Designing a nanobody against a Virgibacillus exonuclease domain-containing protein

Target, an exonuclease domain-containing protein from Virgibacillus: MFVSIDFETANEKRSSPCAVGIVIANETDIIDEYYSLIHPLAEFRSMNINIHGITPKQVEDAPTFAELWPKLYQYLSRM

Starting nanobody binder, numbered sequentially along its chain: DVQLQASGGGSVQAGGSLRLSCVASQNIRNFIGMGWYRQVPGSQRERVALITNGLTFYAGSVEGRFTISRDNAKNSIYLQMNNLKPEDSAVYYCRATDNNGYWGQGTQVTVSS

In silico complex, binder last:
């Protein structure tokens, strides 16, 4: 069993996450998936938007990383 | 076009409860997220509660007193507001987001001391 966690960022800084994807799988099957937008509290660069397609408008109401991560940690802990 | 209709506001004494409802004109599974905001005159709207991707988030001032919930079959979200305080008095707005943002009409909540 493994867990893959991938972030997209609003700009070049690692402190600007704007989305997270989580995949939990075994050798043959995907067991669970989770996806959430994140409010990066930072400006978006057009280069980043062109790569992942996430815009400032889409994340306007999203939780911040500080709000989201404790809940995701709990989710991952029960795996 | 997306329409959101909020209802359930009113006047209550401090310590009381109210339940707000917001009905959407389309399948709410299509939204990235939905939530409740509130505004007092002269201030910016503040996010009170958010439901997105199976998780709920609350403003610190309402944590433990308010509960957001979602009913896909009724295309609705709700805000259960318990132990209301005069500071909770505001116009409450329902909001939904896909590639665009949508606001409902406000519903007034007034809490008397």
């Amino acid at each position: 069993m493994f867990v893959s966690i991938d972030f997209e960022t609003a700009n070049e800084k690692r402190s600007s996450p704007c989305a997270v994807g989580i995949v939990i799988a075994n050798e043959t099957d995907i067991i669970d998936e989770y996806y959430s937008l994140i409010h990066p509290l930072a400006e978006f660069r057009s280069m980043n938007i062109n790569i992942h397609g996430i815009t400032p408008k889409q994340v306007e109401d999203a939780p911040t990383f500080a709000e989201l991560w404790p809940k995701l940690y709990q989710y991952l802990s029960r795996m | 076009d997306v329409q959101l209709q909020a209802s359930g506001g009113g006047s209550v004494q401090a310590g009381g409860s109210l339940r707000l409802s917001c009905v959407a004109s389309q399948n709410i599974r299509n939204f990235i997220g939905m939530g409740w905001y509130r505004q007092v005159p002269g201030s910016q709207r503040e996010r009170v509660a958010l439901i997105t991707n199976g998780l709920t988030f609350y403003a610190g001032s309402v944590e433990g007193r308010f509960t957001i919930s979602r009913d896909n079959a009724k295309n609705s979200i709700y805000l259960q507001m318990n132990n209301l305080k005069p500071e909770d008095s505001a116009v409450y707005y329902c909001r939904a987001t896909d590639n665009n943002g949508y606001w409902g009409q406000g519903t007034q909540v007034t809490v008397s001391s």

Every structure and binding effect described here is predicted by computation, not measured.

1. Q: In the binder's CDR2 loop, L55 rests against target Y34 and K71. What does L55A do? A: The predicted effect is negative, so the starting sequence remains the working design. The variant has no reliably modelled binding position. Alanine is probably too short to cover the tyrosine ring and the hydrocarbon stem of the lysine.

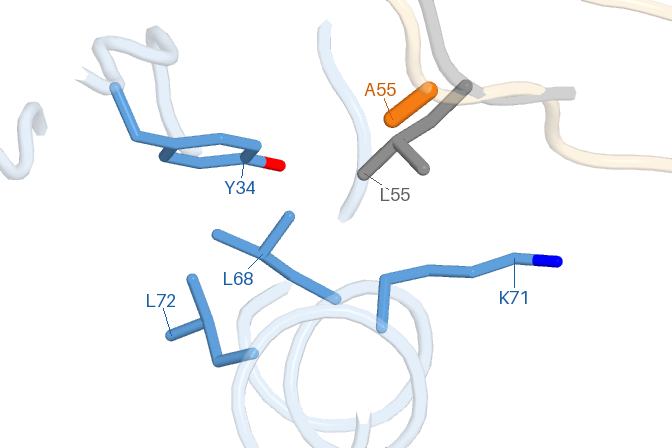
L55A near target Y34, L68, K71 and L72, with the old side chain gray, the new one orange and target residues blue. Each close-up shows one of several predicted models, with close polar atoms joined by dashes; only those that persist from model to model count as bonds in the text.

2. Q: Binder I32, in CDR1, touches target L37, while binder L55 meets target Y34 and K71. How does I32F+L55I fare? A: The pair has a negative predicted effect and is dropped. Its placement on the target is uncertain. Both positions stay hydrophobic, which suggests a problem of shape, though neither change can be singled out.

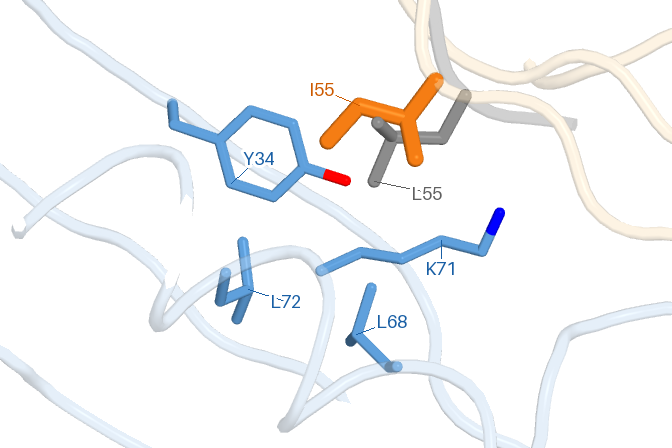
L55I beside target Y34, L68, K71 and L72.

3. Q: Binder I32 contacts target L37, and binder T52, in CDR2, lies against target P63. What follows from I32Q+T52L? A: The predicted effect is negative, and the working design stands. No dependable complex emerges. Polar glutamine may suit the target's leucine poorly, or the new leucine may fit awkwardly by the proline.

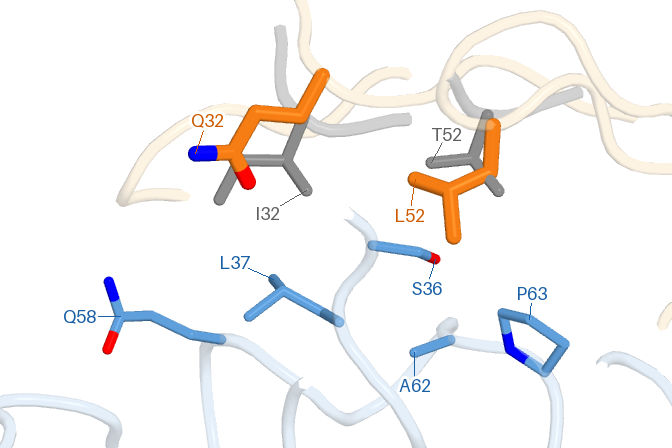
I32Q+T52L near target L37, Q58, A62 and P63.

4. Q: In CDR3, binder R95 forms salt bridges with target E60 and D61 and also leans on D61. What happens with R95Y? A: Arginine stays, because the predicted effect is negative. The new contacts are uncertain, but neutral tyrosine cannot form salt bridges, so the loss of charge pairing is a likely cause.

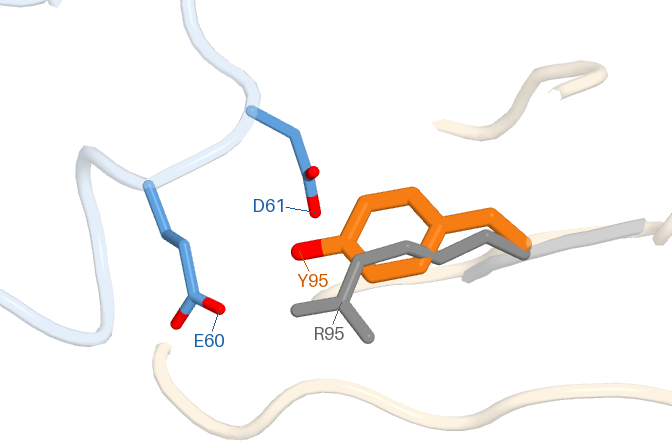
R95Y laid onto the working design's pose, by target E60 and D61.

5. Q: Suppose L55I+R95I alters both the binder's contact with target Y34 and K71 and its bridges to target E60 and D61. What results? A: The predicted effect is strongly negative, and neither change is kept. The binder cannot be placed with confidence. Removing the charge while moving the branch point of residue 55 may disturb two parts of the interface at once.

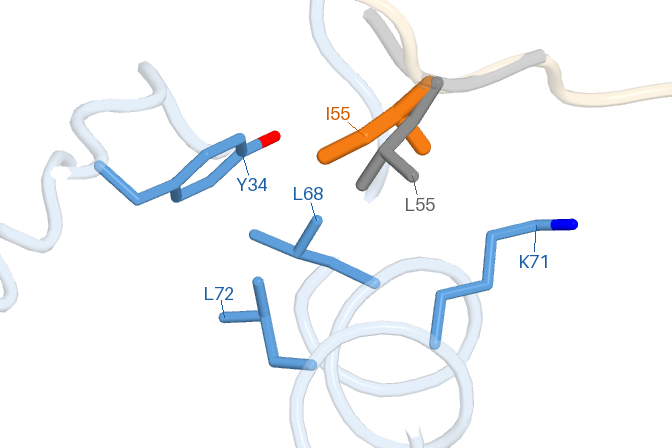
L55I laid onto the working design's pose, near target Y34 and K71.

6. Q: Binder T97, in CDR3, hydrogen-bonds to target D61, while binder R95 pairs with both E60 and D61. What does R95K+T97L bring? A: It brings a negative predicted effect and is set aside. There is no trustworthy structure to inspect. Lysine keeps the charge but lacks arginine's broad hydrogen-bonding tip, and leucine lacks threonine's hydroxyl, so either could be responsible.

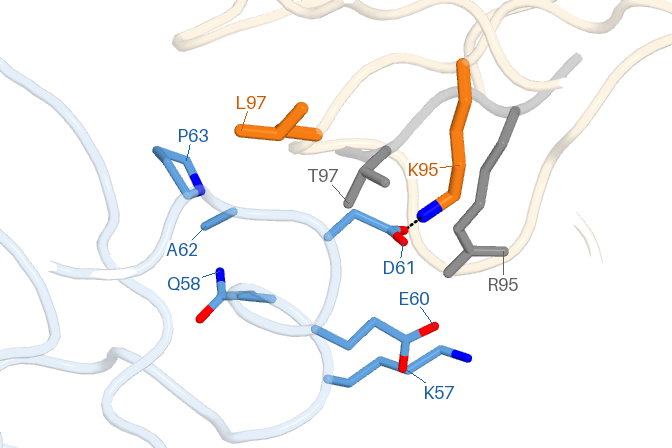
R95K+T97L near target Q58, E60 and D61.

7. Q: Binder N100, in CDR3, only grazes target K57. How does N100H turn out? A: This round's predicted effect is negative, so asparagine remains. The variant's binding position is unresolved, and the faint original contact does not explain the result.

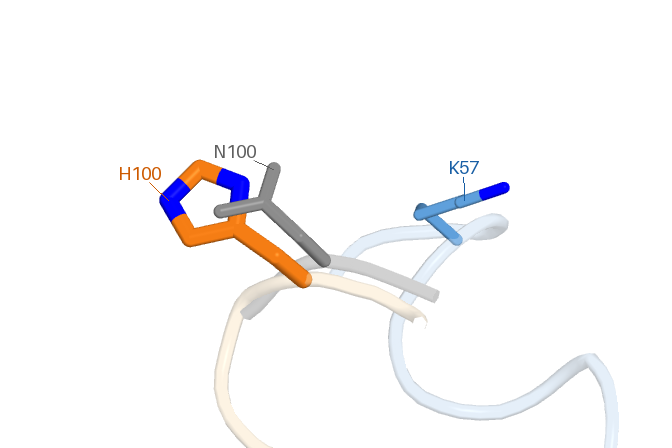
N100H beside target K57.

8. Q: Binder T52 sits on target P63, and binder L55 on target Y34 and K71. What comes of T52S+L55Y? A: The predicted effect is positive, and this becomes the working design. Y55 keeps both of leucine's partners and reaches target L72, while S52 only brushes target Y34 and P63. Elsewhere, binder N53 gains contact with target S36, and binder R47 loses its hydrogen bond to the backbone of target D61. The tyrosine ring plausibly covers this largely nonpolar patch more fully, although the two changes are not tested separately.

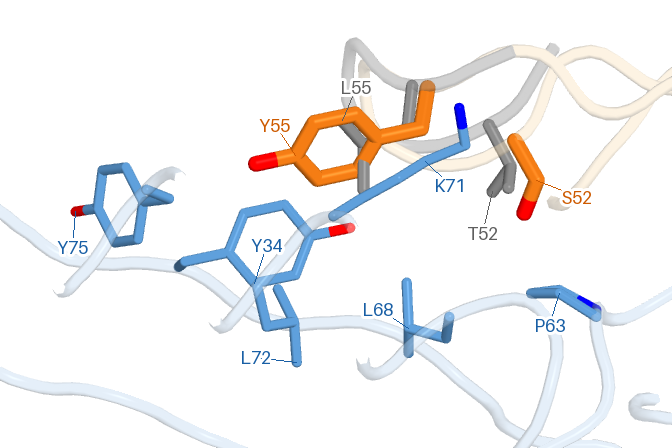
T52S+L55Y among target Y34, P63, K71 and L72.

9. Q: Binder S52 now makes only glancing contact with target Y34 and P63. What does S52F do? A: With a positive predicted effect, it joins the working design. F52 lies across target L37, D61, A62 and P63. Meanwhile binder I32, L50 and N53 lose their packing against target L37, P63 and Y34, respectively. A broad ring over the leucine, alanine and proline seems to outweigh those losses.

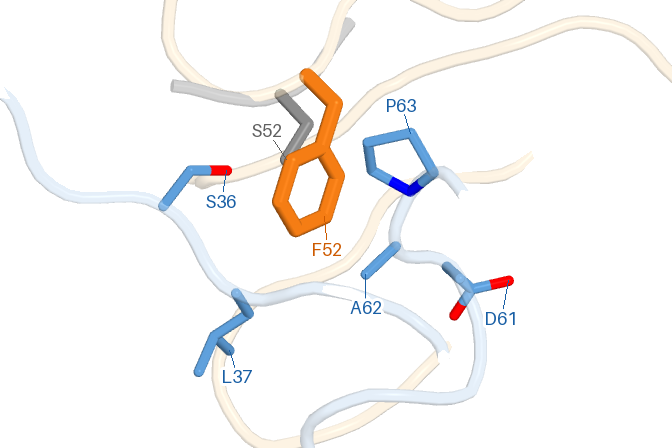
S52F near target L37, D61, A62 and P63.

10. Q: Binder G33, in CDR1, has no consistent contact with the target. How does G33R fare? A: Its predicted effect is strongly negative, and glycine stays. No reliable arrangement of the two proteins is found. Although target E60 and D61 are nearby, arginine may crowd the interface, or the loop may need glycine's backbone freedom.

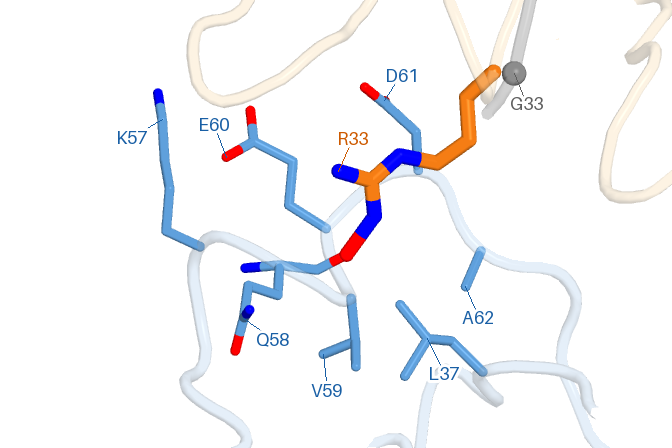
G33R near target L37, Q58, E60 and D61.

11. Q: Binder T97 both hydrogen-bonds to target D61 and presses against it. What follows from T97W? A: The change is negative in its predicted effect and is discarded. W97 still touches D61 but makes no hydrogen bond to it. Binder R95 loses its salt bridge to target E60, and binder F52 its contact with D61, though binder N53 gains a hydrogen bond to target S36. The bulky ring probably disrupts the polar network around the two acids.

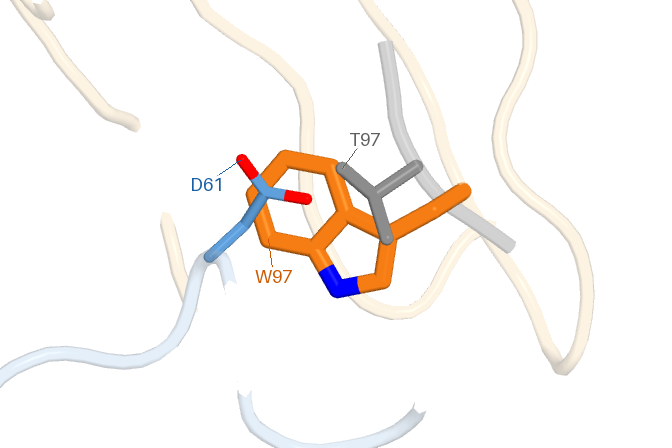
T97W beside target D61.

12. Q: Binder N53, in CDR2, hydrogen-bonds through its backbone to target Y34, bonds to the backbone of target Y35 and touches target S36. What happens with N53Y? A: The predicted effect is strongly positive, and Y53 enters the working design. The backbone bond to Y34 survives and the bond to Y35 goes, while the tyrosine lies along target Y34, Y35, S36 and L37. Binder F52 loses contact with target D61. Covering this strand appears to be worth more than the hydrogen bond given up.

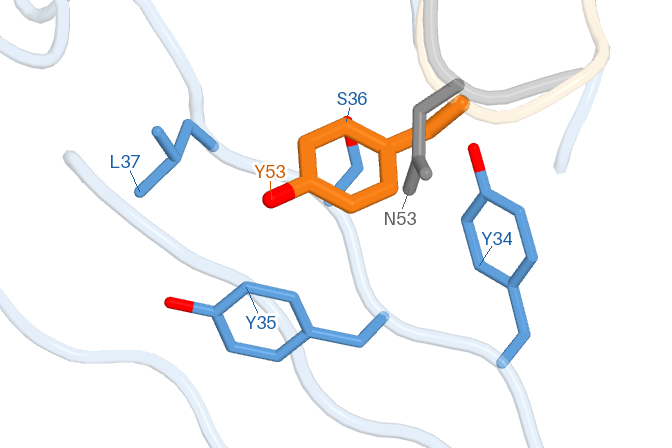
N53Y alongside target Y34, Y35, S36 and L37.

13. Q: Binder R95 bridges to target E60 and D61, and binder T97 hydrogen-bonds to D61. What does R95H+T97Y do? A: A strongly negative predicted effect leaves the working design as it is. The modelled complex is too uncertain to give contacts. Histidine is shorter than arginine and mostly neutral, and tyrosine holds its hydroxyl much farther out than threonine, so the acids may lose both partners.

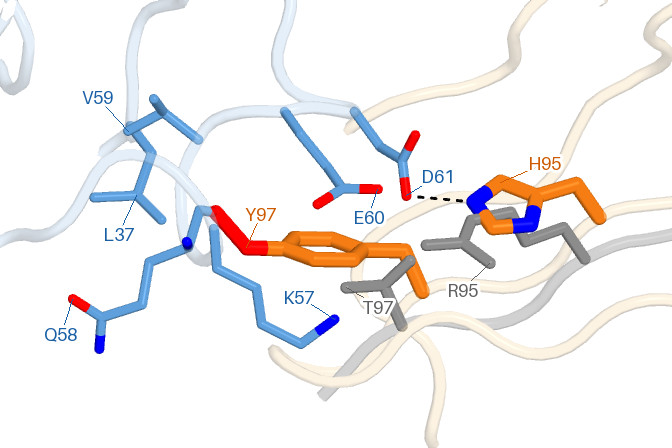
R95H+T97Y near target Q58, E60 and D61.

14. Q: Binder Y53 covers the target strand from Y34 to L37, and binder R95 pairs with target E60 and D61. How does Y53K+R95V turn out? A: The predicted effect is strongly negative, and both changes are dropped. The variant settles into no convincing position. It gives up a ring on the strand and a charge by the acids, and both losses may contribute.

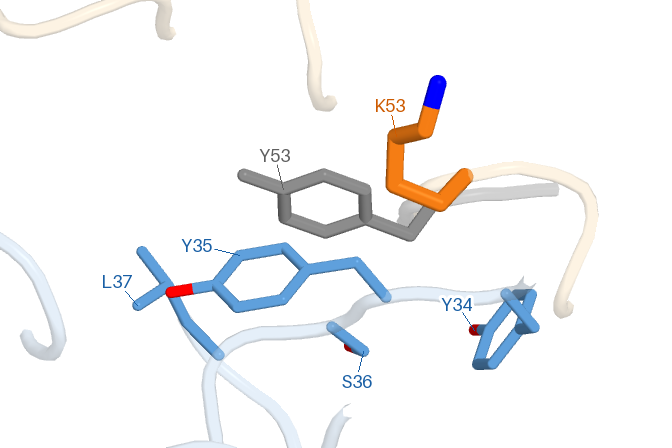
Y53K laid onto the working design's pose, by target Y34, Y35, S36 and L37.

15. Q: Binder F52 rests on target L37, A62 and P63, and binder F57, also in CDR2, on target P63, E67, L68 and K71. What comes of F52M+F57W? A: Both phenylalanines stay, as the predicted effect is strongly negative. New contacts cannot be assigned reliably. Methionine may cover less surface, and tryptophan may be too large for its place against the target helix.

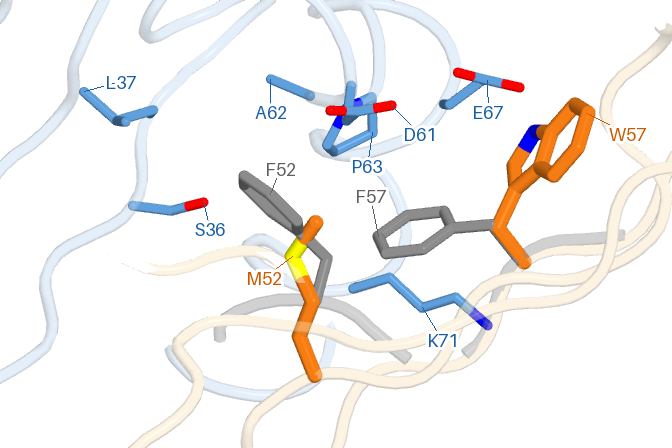
F52M+F57W laid onto the working design's pose, near target L37, P63, E67 and K71.

16. Q: What does F52M do alone, replacing the binder's ring on target L37, A62 and P63? A: The predicted effect is strongly negative, so F52 is retained. Of those partners, M52 keeps only A62. Binder T97 loses its hydrogen bond to target D61, while binder R47 gains one to the backbone of target A62. A flexible chain apparently cannot replace the flat ring. This change could account for the previous round's result, leaving the effect of F57W unknown.

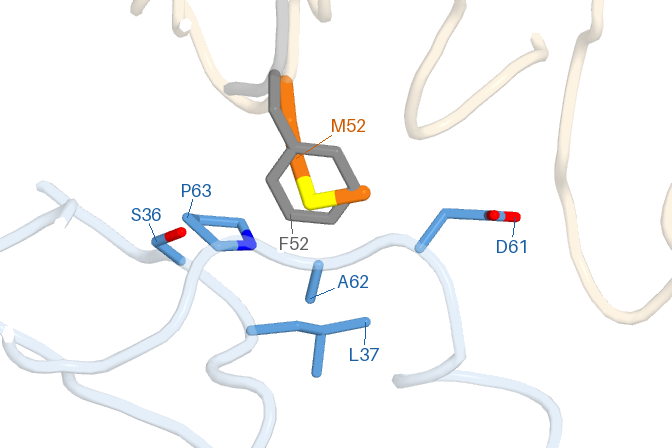
F52M near target L37, D61, A62 and P63.

The best design carries T52F+N53Y+L55Y, with a confidently modelled interface and a strongly positive predicted effect relative to the start: DVQLQASGGGSVQAGGSLRLSCVASQNIRNFIGMGWYRQVPGSQRERVALIFYGYTFYAGSVEGRFTISRDNAKNSIYLQMNNLKPEDSAVYYCRATDNNGYWGQGTQVTVSS

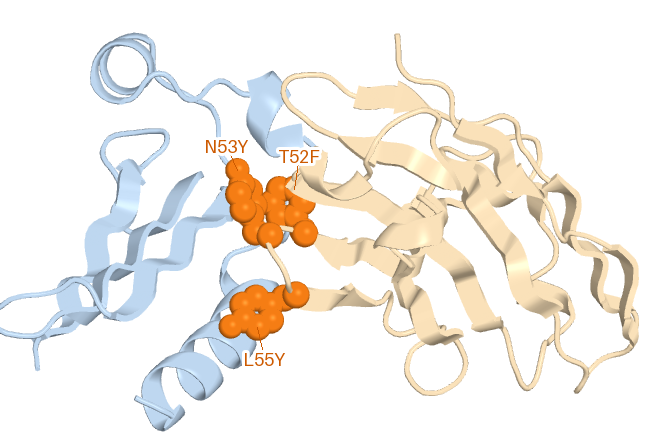
The final complex, with the target pale blue, the binder pale orange and the side chains of T52F+N53Y+L55Y as orange spheres.

Against this target, the predictions favor a binder with an aromatic CDR2. F52 covers target L37, A62 and P63, Y53 follows the target strand from Y34 to L37, and Y55 lies on target Y34 and K71. The original F57 meets target P63, E67, L68 and K71, while the backbone of binder T56 hydrogen-bonds to K71.

For the target's acids, the predictions favor keeping the charged and polar partners already present. Binder R95 pairs with target E60 and D61, and the small hydroxyl side chain of binder T97 bonds to D61. From the nanobody framework, Y37 also bonds to target D61, and R47 forms a salt bridge with target E67, though neither framework position is varied.

The predictions disfavor alanine at binder position 55, methionine in place of F52, arginine at 33, tryptophan at 97 and histidine at 100. Every variant lacking R95 also fares worse, although only R95Y tests that loss alone. Rings are thus favored where CDR2 meets the target's strand and nonpolar surface, and disfavored where they displace the partners of E60 and D61.